# Substitution analysis of a nanobody directed at UPF0102 protein AMS18_06045

The target is UPF0102 protein AMS18_06045 from Gemmatimonadota.

Target sequence: MSLKSDPATWRDPRHRRGAAGEQVARQFLERQGWAVMSHRFRLGRLEVDLVARKGSLVSFIEVKTRSGAAFGSPLEAVTWQKKREIVRVAQGWMARFGRPEDVYRFDVIGVTMSGPVTKVTHVADAFRPGWR

Starting nanobody, numbered sequentially: QVQLVESGGGLVQAGDSLRLACAASGITDSDFNMGWFRQAPGKEREYIARIERILGKTYYADSVKGRYTISRDNAKNTAYLQMNSLKPEDTANYYCAAIFRSSKRGITELIWYWGQGTQVTVSS

The predicted pose of the binder on its target:
């Protein structure tokens, strides 16, 4: 029998934390009335964590999962290169799934999990294409 | 120093009822929601029910609608979950949460404070 670690709990804490953070963000969005259209939508090697729709508004969402040490700290800024990558992936999504009436936005969701505390911070309209 | 302590879990038979309680302490804010979640082994934590403090409005997941009832005693900062017609599929660790929300200038924050959970096991 293989001696691999428990498949349900411990393979890579960083991998499990990231996946858990994205699940928390998805559930948060759904409770706020968003429909999550895509999770980890990819264009080649580039990806965006979540794509969600609320009416005619479509948001491309970067999810930042942080440890409890970051509780109370501001969210790190999205780097210029990451912004560019997200915009490129978003253009691919728009071409495939966009509707003429859609309005697009780029958001950041921070998820911090620290013992018995979970904090979600949603920054609407966190950046726009071409902003520095 | 916010703490939540669940109680009332146990082993029951299918068709039985069970009442969970969640006592919250260390809360200084006047407005917060309380809710119940559950997690079966190998599954993601599932939302079950939520109750608002001020108007007492209740919300339920489809999986428990009609069988579960959430209530709260604001004087005691305690939420209750009445679970009727229990099925083996309801077997899970049940977690209480206190949920604080703030919104300011395009930033929305939600903070969940979780209890340690109480086990409910439903045998056939």

All structures and binding effects described here are model predictions, and experiments might show otherwise.

(1) Thr108→Lys + Glu109→Leu + Leu110→Ile, in the nanobody's CDR3, makes the modelled interaction much weaker. In the parent sequence, meaning the best design so far, Thr108 and Leu110 rest against target Phe28 and form backbone hydrogen bonds with target His122 and Val120, respectively. Glu109 forms a salt bridge with target Lys119 and a hydrogen bond with Thr121, neither of which a leucine side chain can supply. The mutant has no reliable pose, so its contacts are unknown.

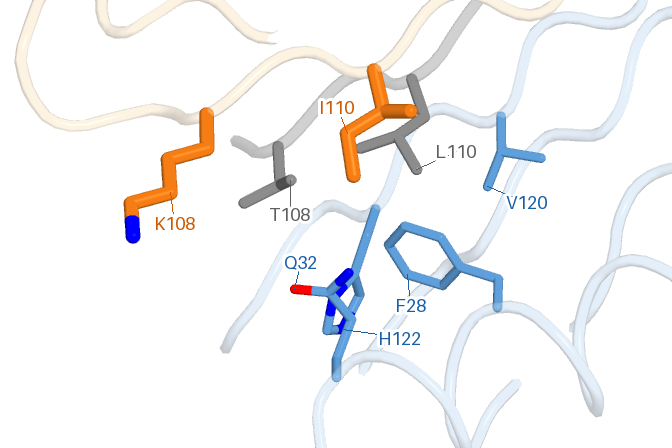
Leu110→Ile and Thr108→Lys overlaid on the parent pose, with old side chains gray, new ones orange, and target Phe28, Gln32, Val120 and His122 blue. Each close-up shows one of several predicted models, with close polar atoms joined by dashes; a bond that most other predictions lack is treated as absent in the text.

(2) With Gly106→Glu + Ile111→Asn + Tyr113→Phe, also in CDR3, computed binding goes down sharply. The parent's Gly106 pairs with the backbone of target Ala124, while Ile111 and Tyr113 lie against target Lys119 and Val117. Polar asparagine may suit the lysine's hydrocarbon stem poorly, but no dependable complex emerges to confirm this.

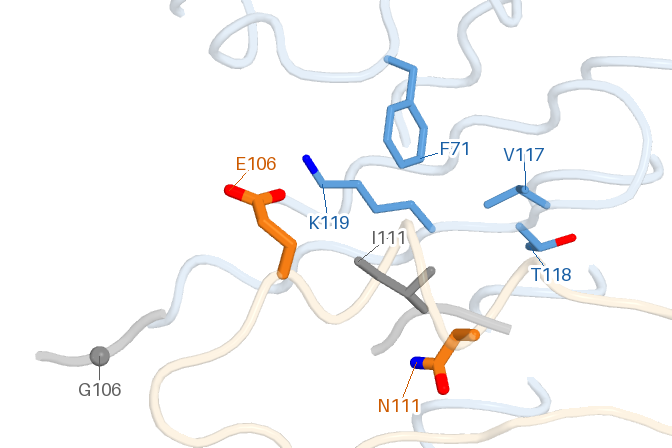
Gly106→Glu and Ile111→Asn on the parent pose, with target Val117, Thr118 and Lys119.

(3) Gly106→Val + Thr108→Arg + Leu110→Tyr is predicted to be roughly neutral, and the parent sequence stays. All three backbone hydrogen bonds survive. Position 108 loses its contact with target Phe28, but Tyr110 keeps its own and adds a hydrogen bond to target Gln32, while binder Trp112 now reaches Phe28. These gains and losses may cancel.

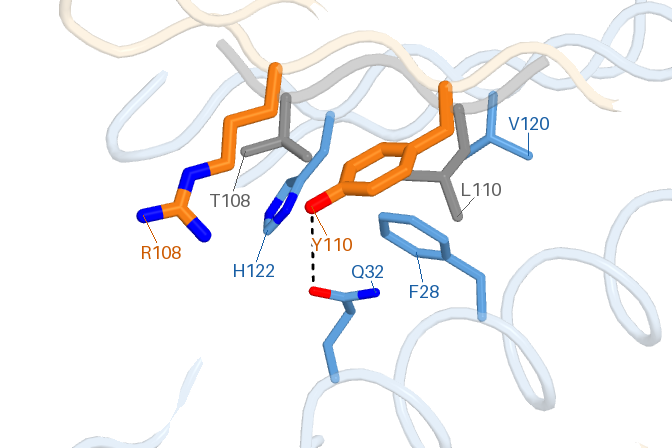
Leu110→Tyr and Thr108→Arg with target Phe28, Gln32, Val120 and His122.

(4) Glu109→Gly + Tyr113→Ser is expected to reduce affinity greatly. The mutant cannot be placed with confidence. It lacks both the carboxylate that engaged target Lys119 and Thr121 and the ring that covered Val117, and glycine may also loosen the paired stretch of CDR3.

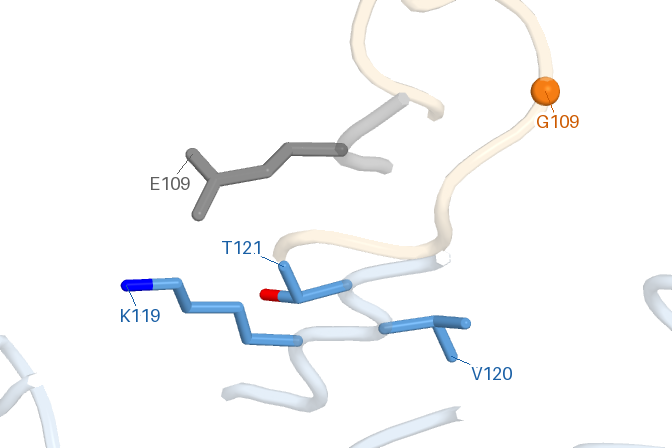
Glu109→Gly on the parent pose, with target Lys119, Val120 and Thr121.

(5) For Arg101→Val + Thr108→Ala + Ile111→Asn, the prediction is strongly deleterious. Valine cannot reproduce the hydrogen bond from CDR3 Arg101 to target Gln32, and the other substitutions may reduce packing against target Phe28 and Lys119. Without a trustworthy pose, the cause remains open.

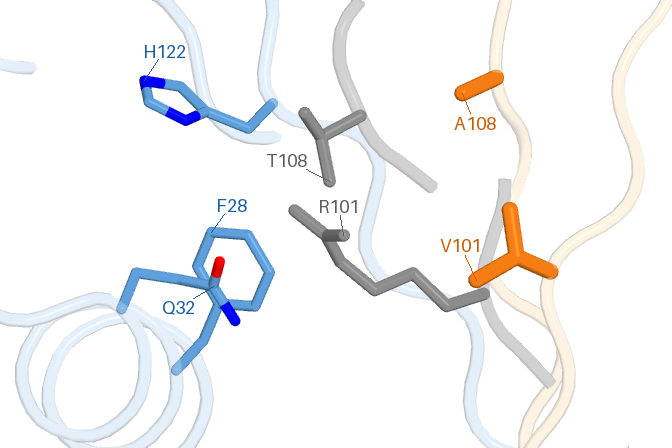
Thr108→Ala and Arg101→Val on the parent pose, with target Phe28, Gln32 and His122.

(6) Gly106→Thr + Ile111→Ser + Trp112→Leu leaves computed binding about unchanged and is not retained. Ser111 only grazes target Thr118 and Lys119. Leu112 keeps the backbone bond to Thr118 but loses tryptophan's packing against that residue and Val120. Thr106 adds packing against target Ala124, which may compensate.

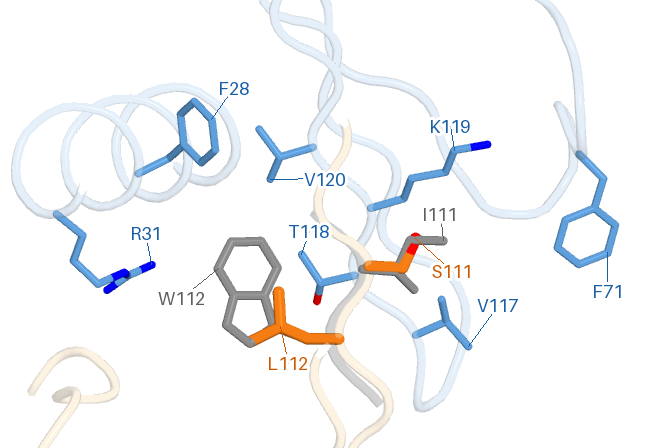
Trp112→Leu and Ile111→Ser with target residues including Thr118, Lys119 and Val120.

(7) The modelled interaction gets far weaker with Gly106→Pro + Ile107→Arg + Thr108→Asn. In the parent sequence, Ile107 makes a hydrophobic contact with target Val123, an unlikely partner for charged arginine. Proline could also constrain the loop, although the mutant's placement is too uncertain to test either idea.

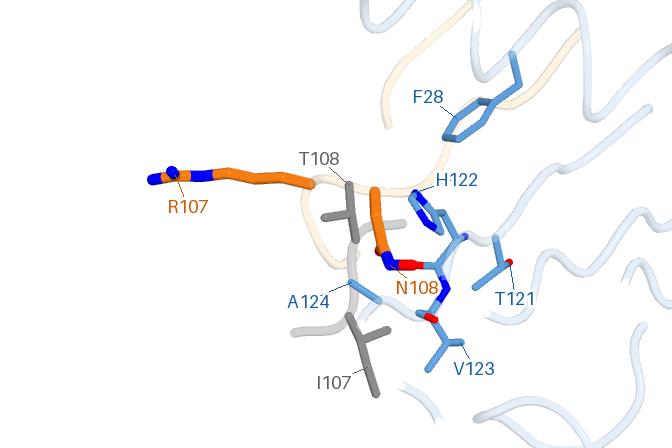
Thr108→Asn and Ile107→Arg with target Phe28, His122 and Val123.

(8) Gly106→Arg + Ile111→Val + Trp112→Tyr is expected to enhance affinity greatly, and this mutant becomes the parent sequence. Arg106 adds packing to its backbone bond with target Ala124, Val111 preserves the contact with Lys119, and Tyr112 still bonds to and rests against Thr118. Framework Arg45 gains a backbone hydrogen bond to target Gln27, whereas binder Glu109 loses its salt bridge to Lys119. The smaller residues at 111 and 112 may let the nanobody settle differently, but no single substitution can be credited.

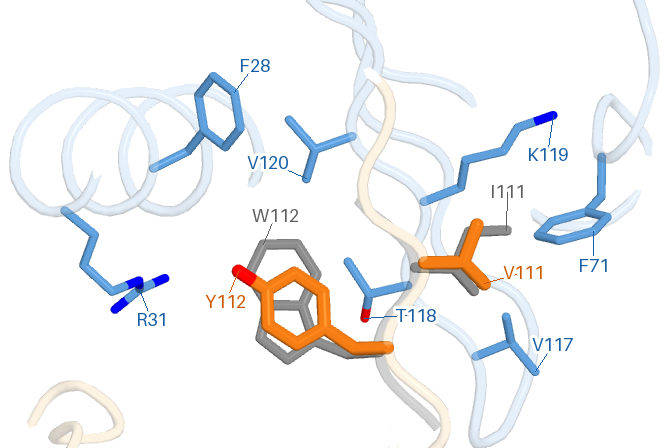
Trp112→Tyr and Ile111→Val with target residues including Thr118, Lys119 and Val120.

(9) Arg106→His + Glu109→Asp + Tyr112→Thr is predicted to be deleterious relative to the new parent. His106 maintains both contacts with target Ala124. The shorter Asp109 still bonds to target Thr121 but no longer lies along Lys119, and Thr112 keeps only the backbone bond to Thr118. Framework Glu44 also loses a hydrogen bond to target Gln27, so several small losses may add up.

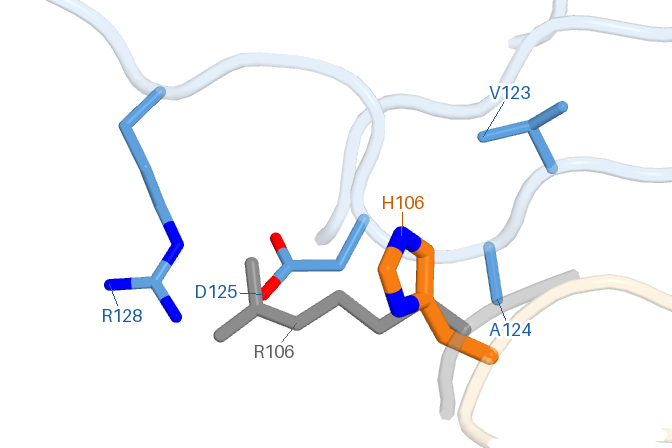
Arg106→His with target Val123, Ala124, Asp125 and Arg128.

(10) After Arg106→Ser + Glu109→Tyr, computed binding falls steeply. Ser106 retains the backbone bond to target Ala124 without the packing. Tyr109 lies against target Lys119 and Thr121 but lacks glutamate's hydrogen bond to the latter. A salt bridge between framework Glu44 and target Arg26 also disappears, suggesting effects beyond the loop.

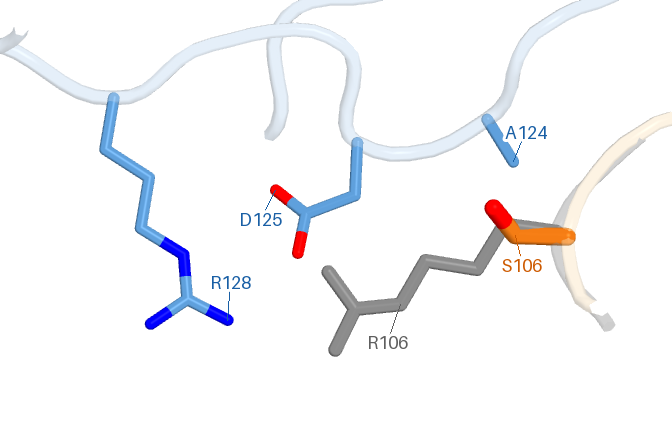
Arg106→Ser with target Ala124, Asp125 and Arg128.

(11) Arg106→Pro + Leu110→Phe + Tyr112→Met weakens the modelled interaction. All three positions keep their contacts, Phe110 additionally touches target Gln32, and binder Glu109 gains packing against target Thr121. The contacts therefore do not explain the decline.

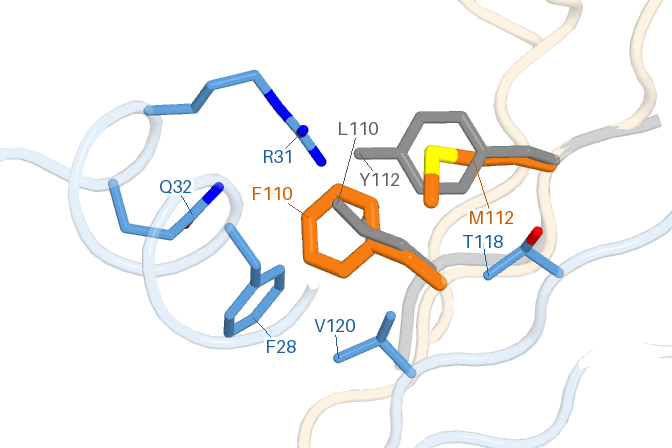
Leu110→Phe and Tyr112→Met with target Phe28, Gln32, Thr118 and Val120.

(12) Met34→Ile + Ser103→Arg is predicted to be beneficial, and both substitutions pass into the parent sequence. Position 34, in CDR1, has no persistent target contact before or after, and CDR3 position 103 gains only a marginal one with target Gln32. An indirect effect on loop shape is possible, but the contacts offer little explanation.

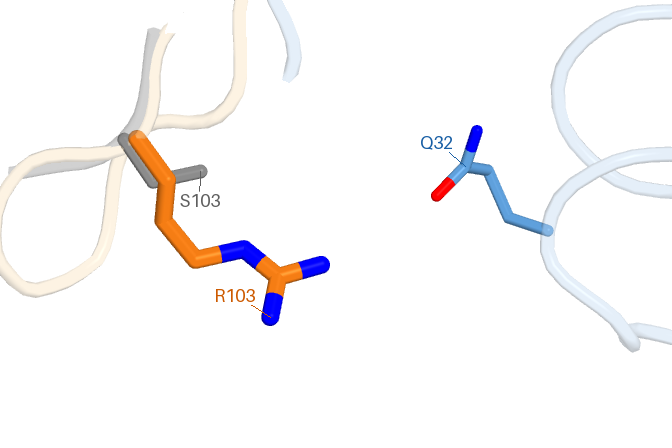
Ser103→Arg with target Gln32.

(13) A large drop in computed binding follows Arg105→Tyr + Arg106→Gly + Tyr112→Asp. No convincing bound arrangement is found. CDR3 Arg105 has no lasting target contact to lose, whereas glycine removes the side chain that met target Ala124, and aspartate replaces the ring against Thr118 with a small charged group.

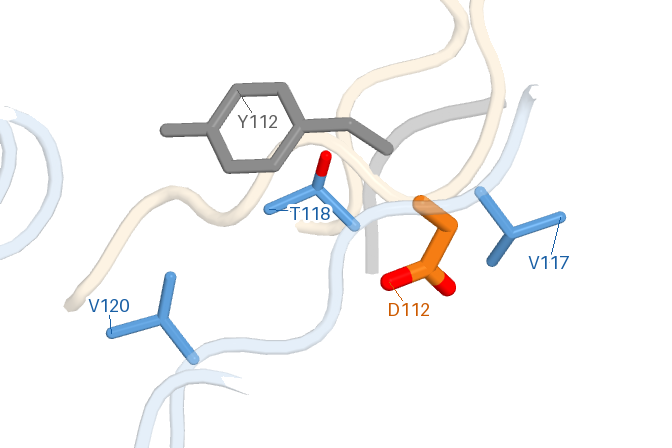
Tyr112→Asp on the parent pose, with target Val117, Thr118 and Val120.

(14) Arg50→Ala + Thr108→Ser + Tyr112→Asn is expected to reduce affinity severely. CDR2 Arg50 sits near target Arg31, so alanine could relieve repulsion between like charges. Any such benefit is apparently outweighed, perhaps by loss of the ring against target Thr118, but the mutant's pose is unresolved.

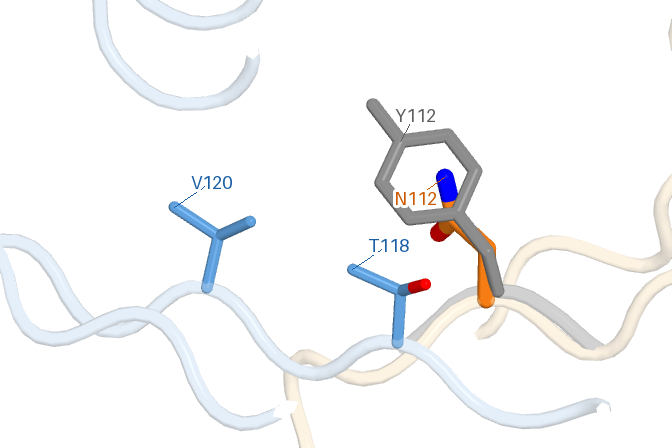
Tyr112→Asn on the parent pose, with target Thr118 and Val120.

(15) With Thr108→Leu + Tyr113→Ser, the modelled interaction gets much weaker. Threonine favors extended strands and may support the backbone pairing with target His122, although the neutral mutant 3 does without it. As in mutant 4, serine removes the ring against target Val117, and again no reliable pose is obtained.

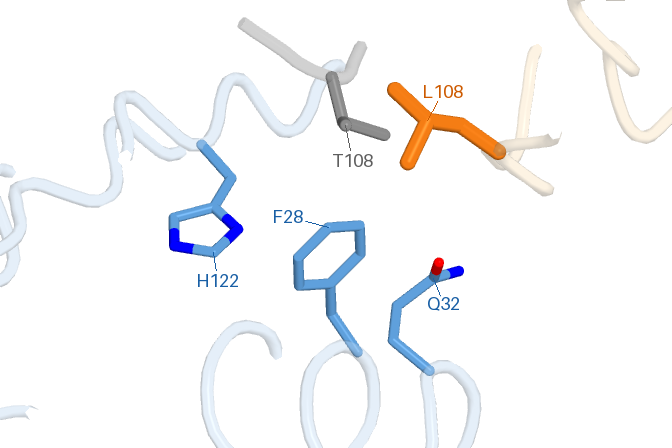
Thr108→Leu on the parent pose, with target Phe28, Gln32 and His122.

(16) Computed binding goes down with Arg103→Ser + Tyr112→Val. The reversion removes the faint contact with target Gln32, and Val112 keeps the backbone bond to target Thr118 but not the packing. Binder Glu44 loses its hydrogen bond to target Gln23. These losses seem to outweigh the separation of binder Arg50 from target Arg31.

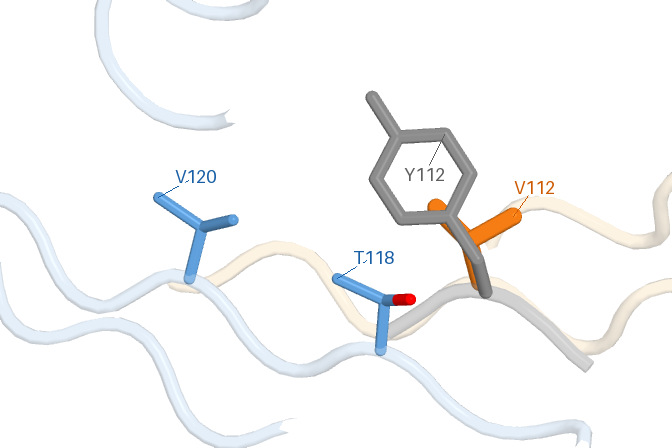
Tyr112→Val with target Thr118 and Val120.

The best design overall is mutant 12, which carries Met34→Ile + Ser103→Arg + Gly106→Arg + Ile111→Val + Trp112→Tyr. Its predicted binding is far stronger than that of the starting nanobody, and its interface is modelled with confidence.

Final sequence: QVQLVESGGGLVQAGDSLRLACAASGITDSDFNIGWFRQAPGKEREYIARIERILGKTYYADSVKGRYTISRDNAKNTAYLQMNSLKPEDTANYYCAAIFRSRKRRITELVYYWGQGTQVTVSS

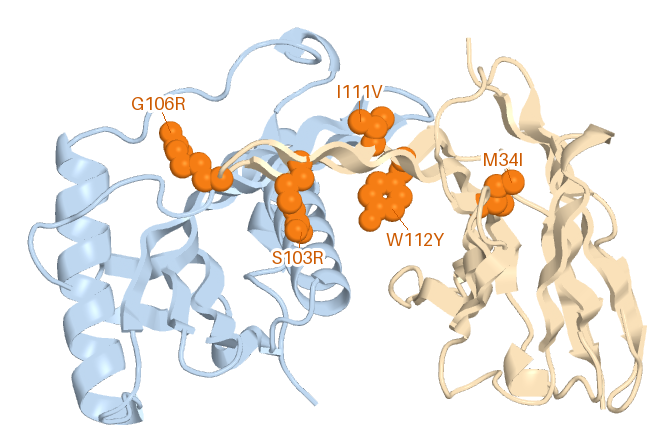
The final complex, with the target pale blue, the nanobody pale orange, and side chains that differ from the start as orange spheres.

Against this target, the predictions favor an extended binder segment whose residues 106, 108, 110, 112 and 114 pair through the backbone with target Ala124, His122, Val120, Thr118 and Pro116. Nonpolar or aromatic side chains accompany this pairing: binder Ile107 against target Val123, Leu110 against Phe28, Val111 against Lys119, Tyr113 against Val117, and Trp114 against Pro116. On the target's helical surface, binder Glu44 engages Gln23, Arg26 and Gln27, binder Tyr47 meets Arg31, and binder Arg101 bonds to Gln32.

The favored combination has arginine at 106, threonine at 108, glutamate at 109 and tyrosine at 112, together with Ile34 and Arg103. The predictions argue against replacing Glu109, or placing arginine at 107, asparagine at 111, or small polar residues at 112 or 113. Because every mutant combines substitutions, each preference for a single position remains an inference.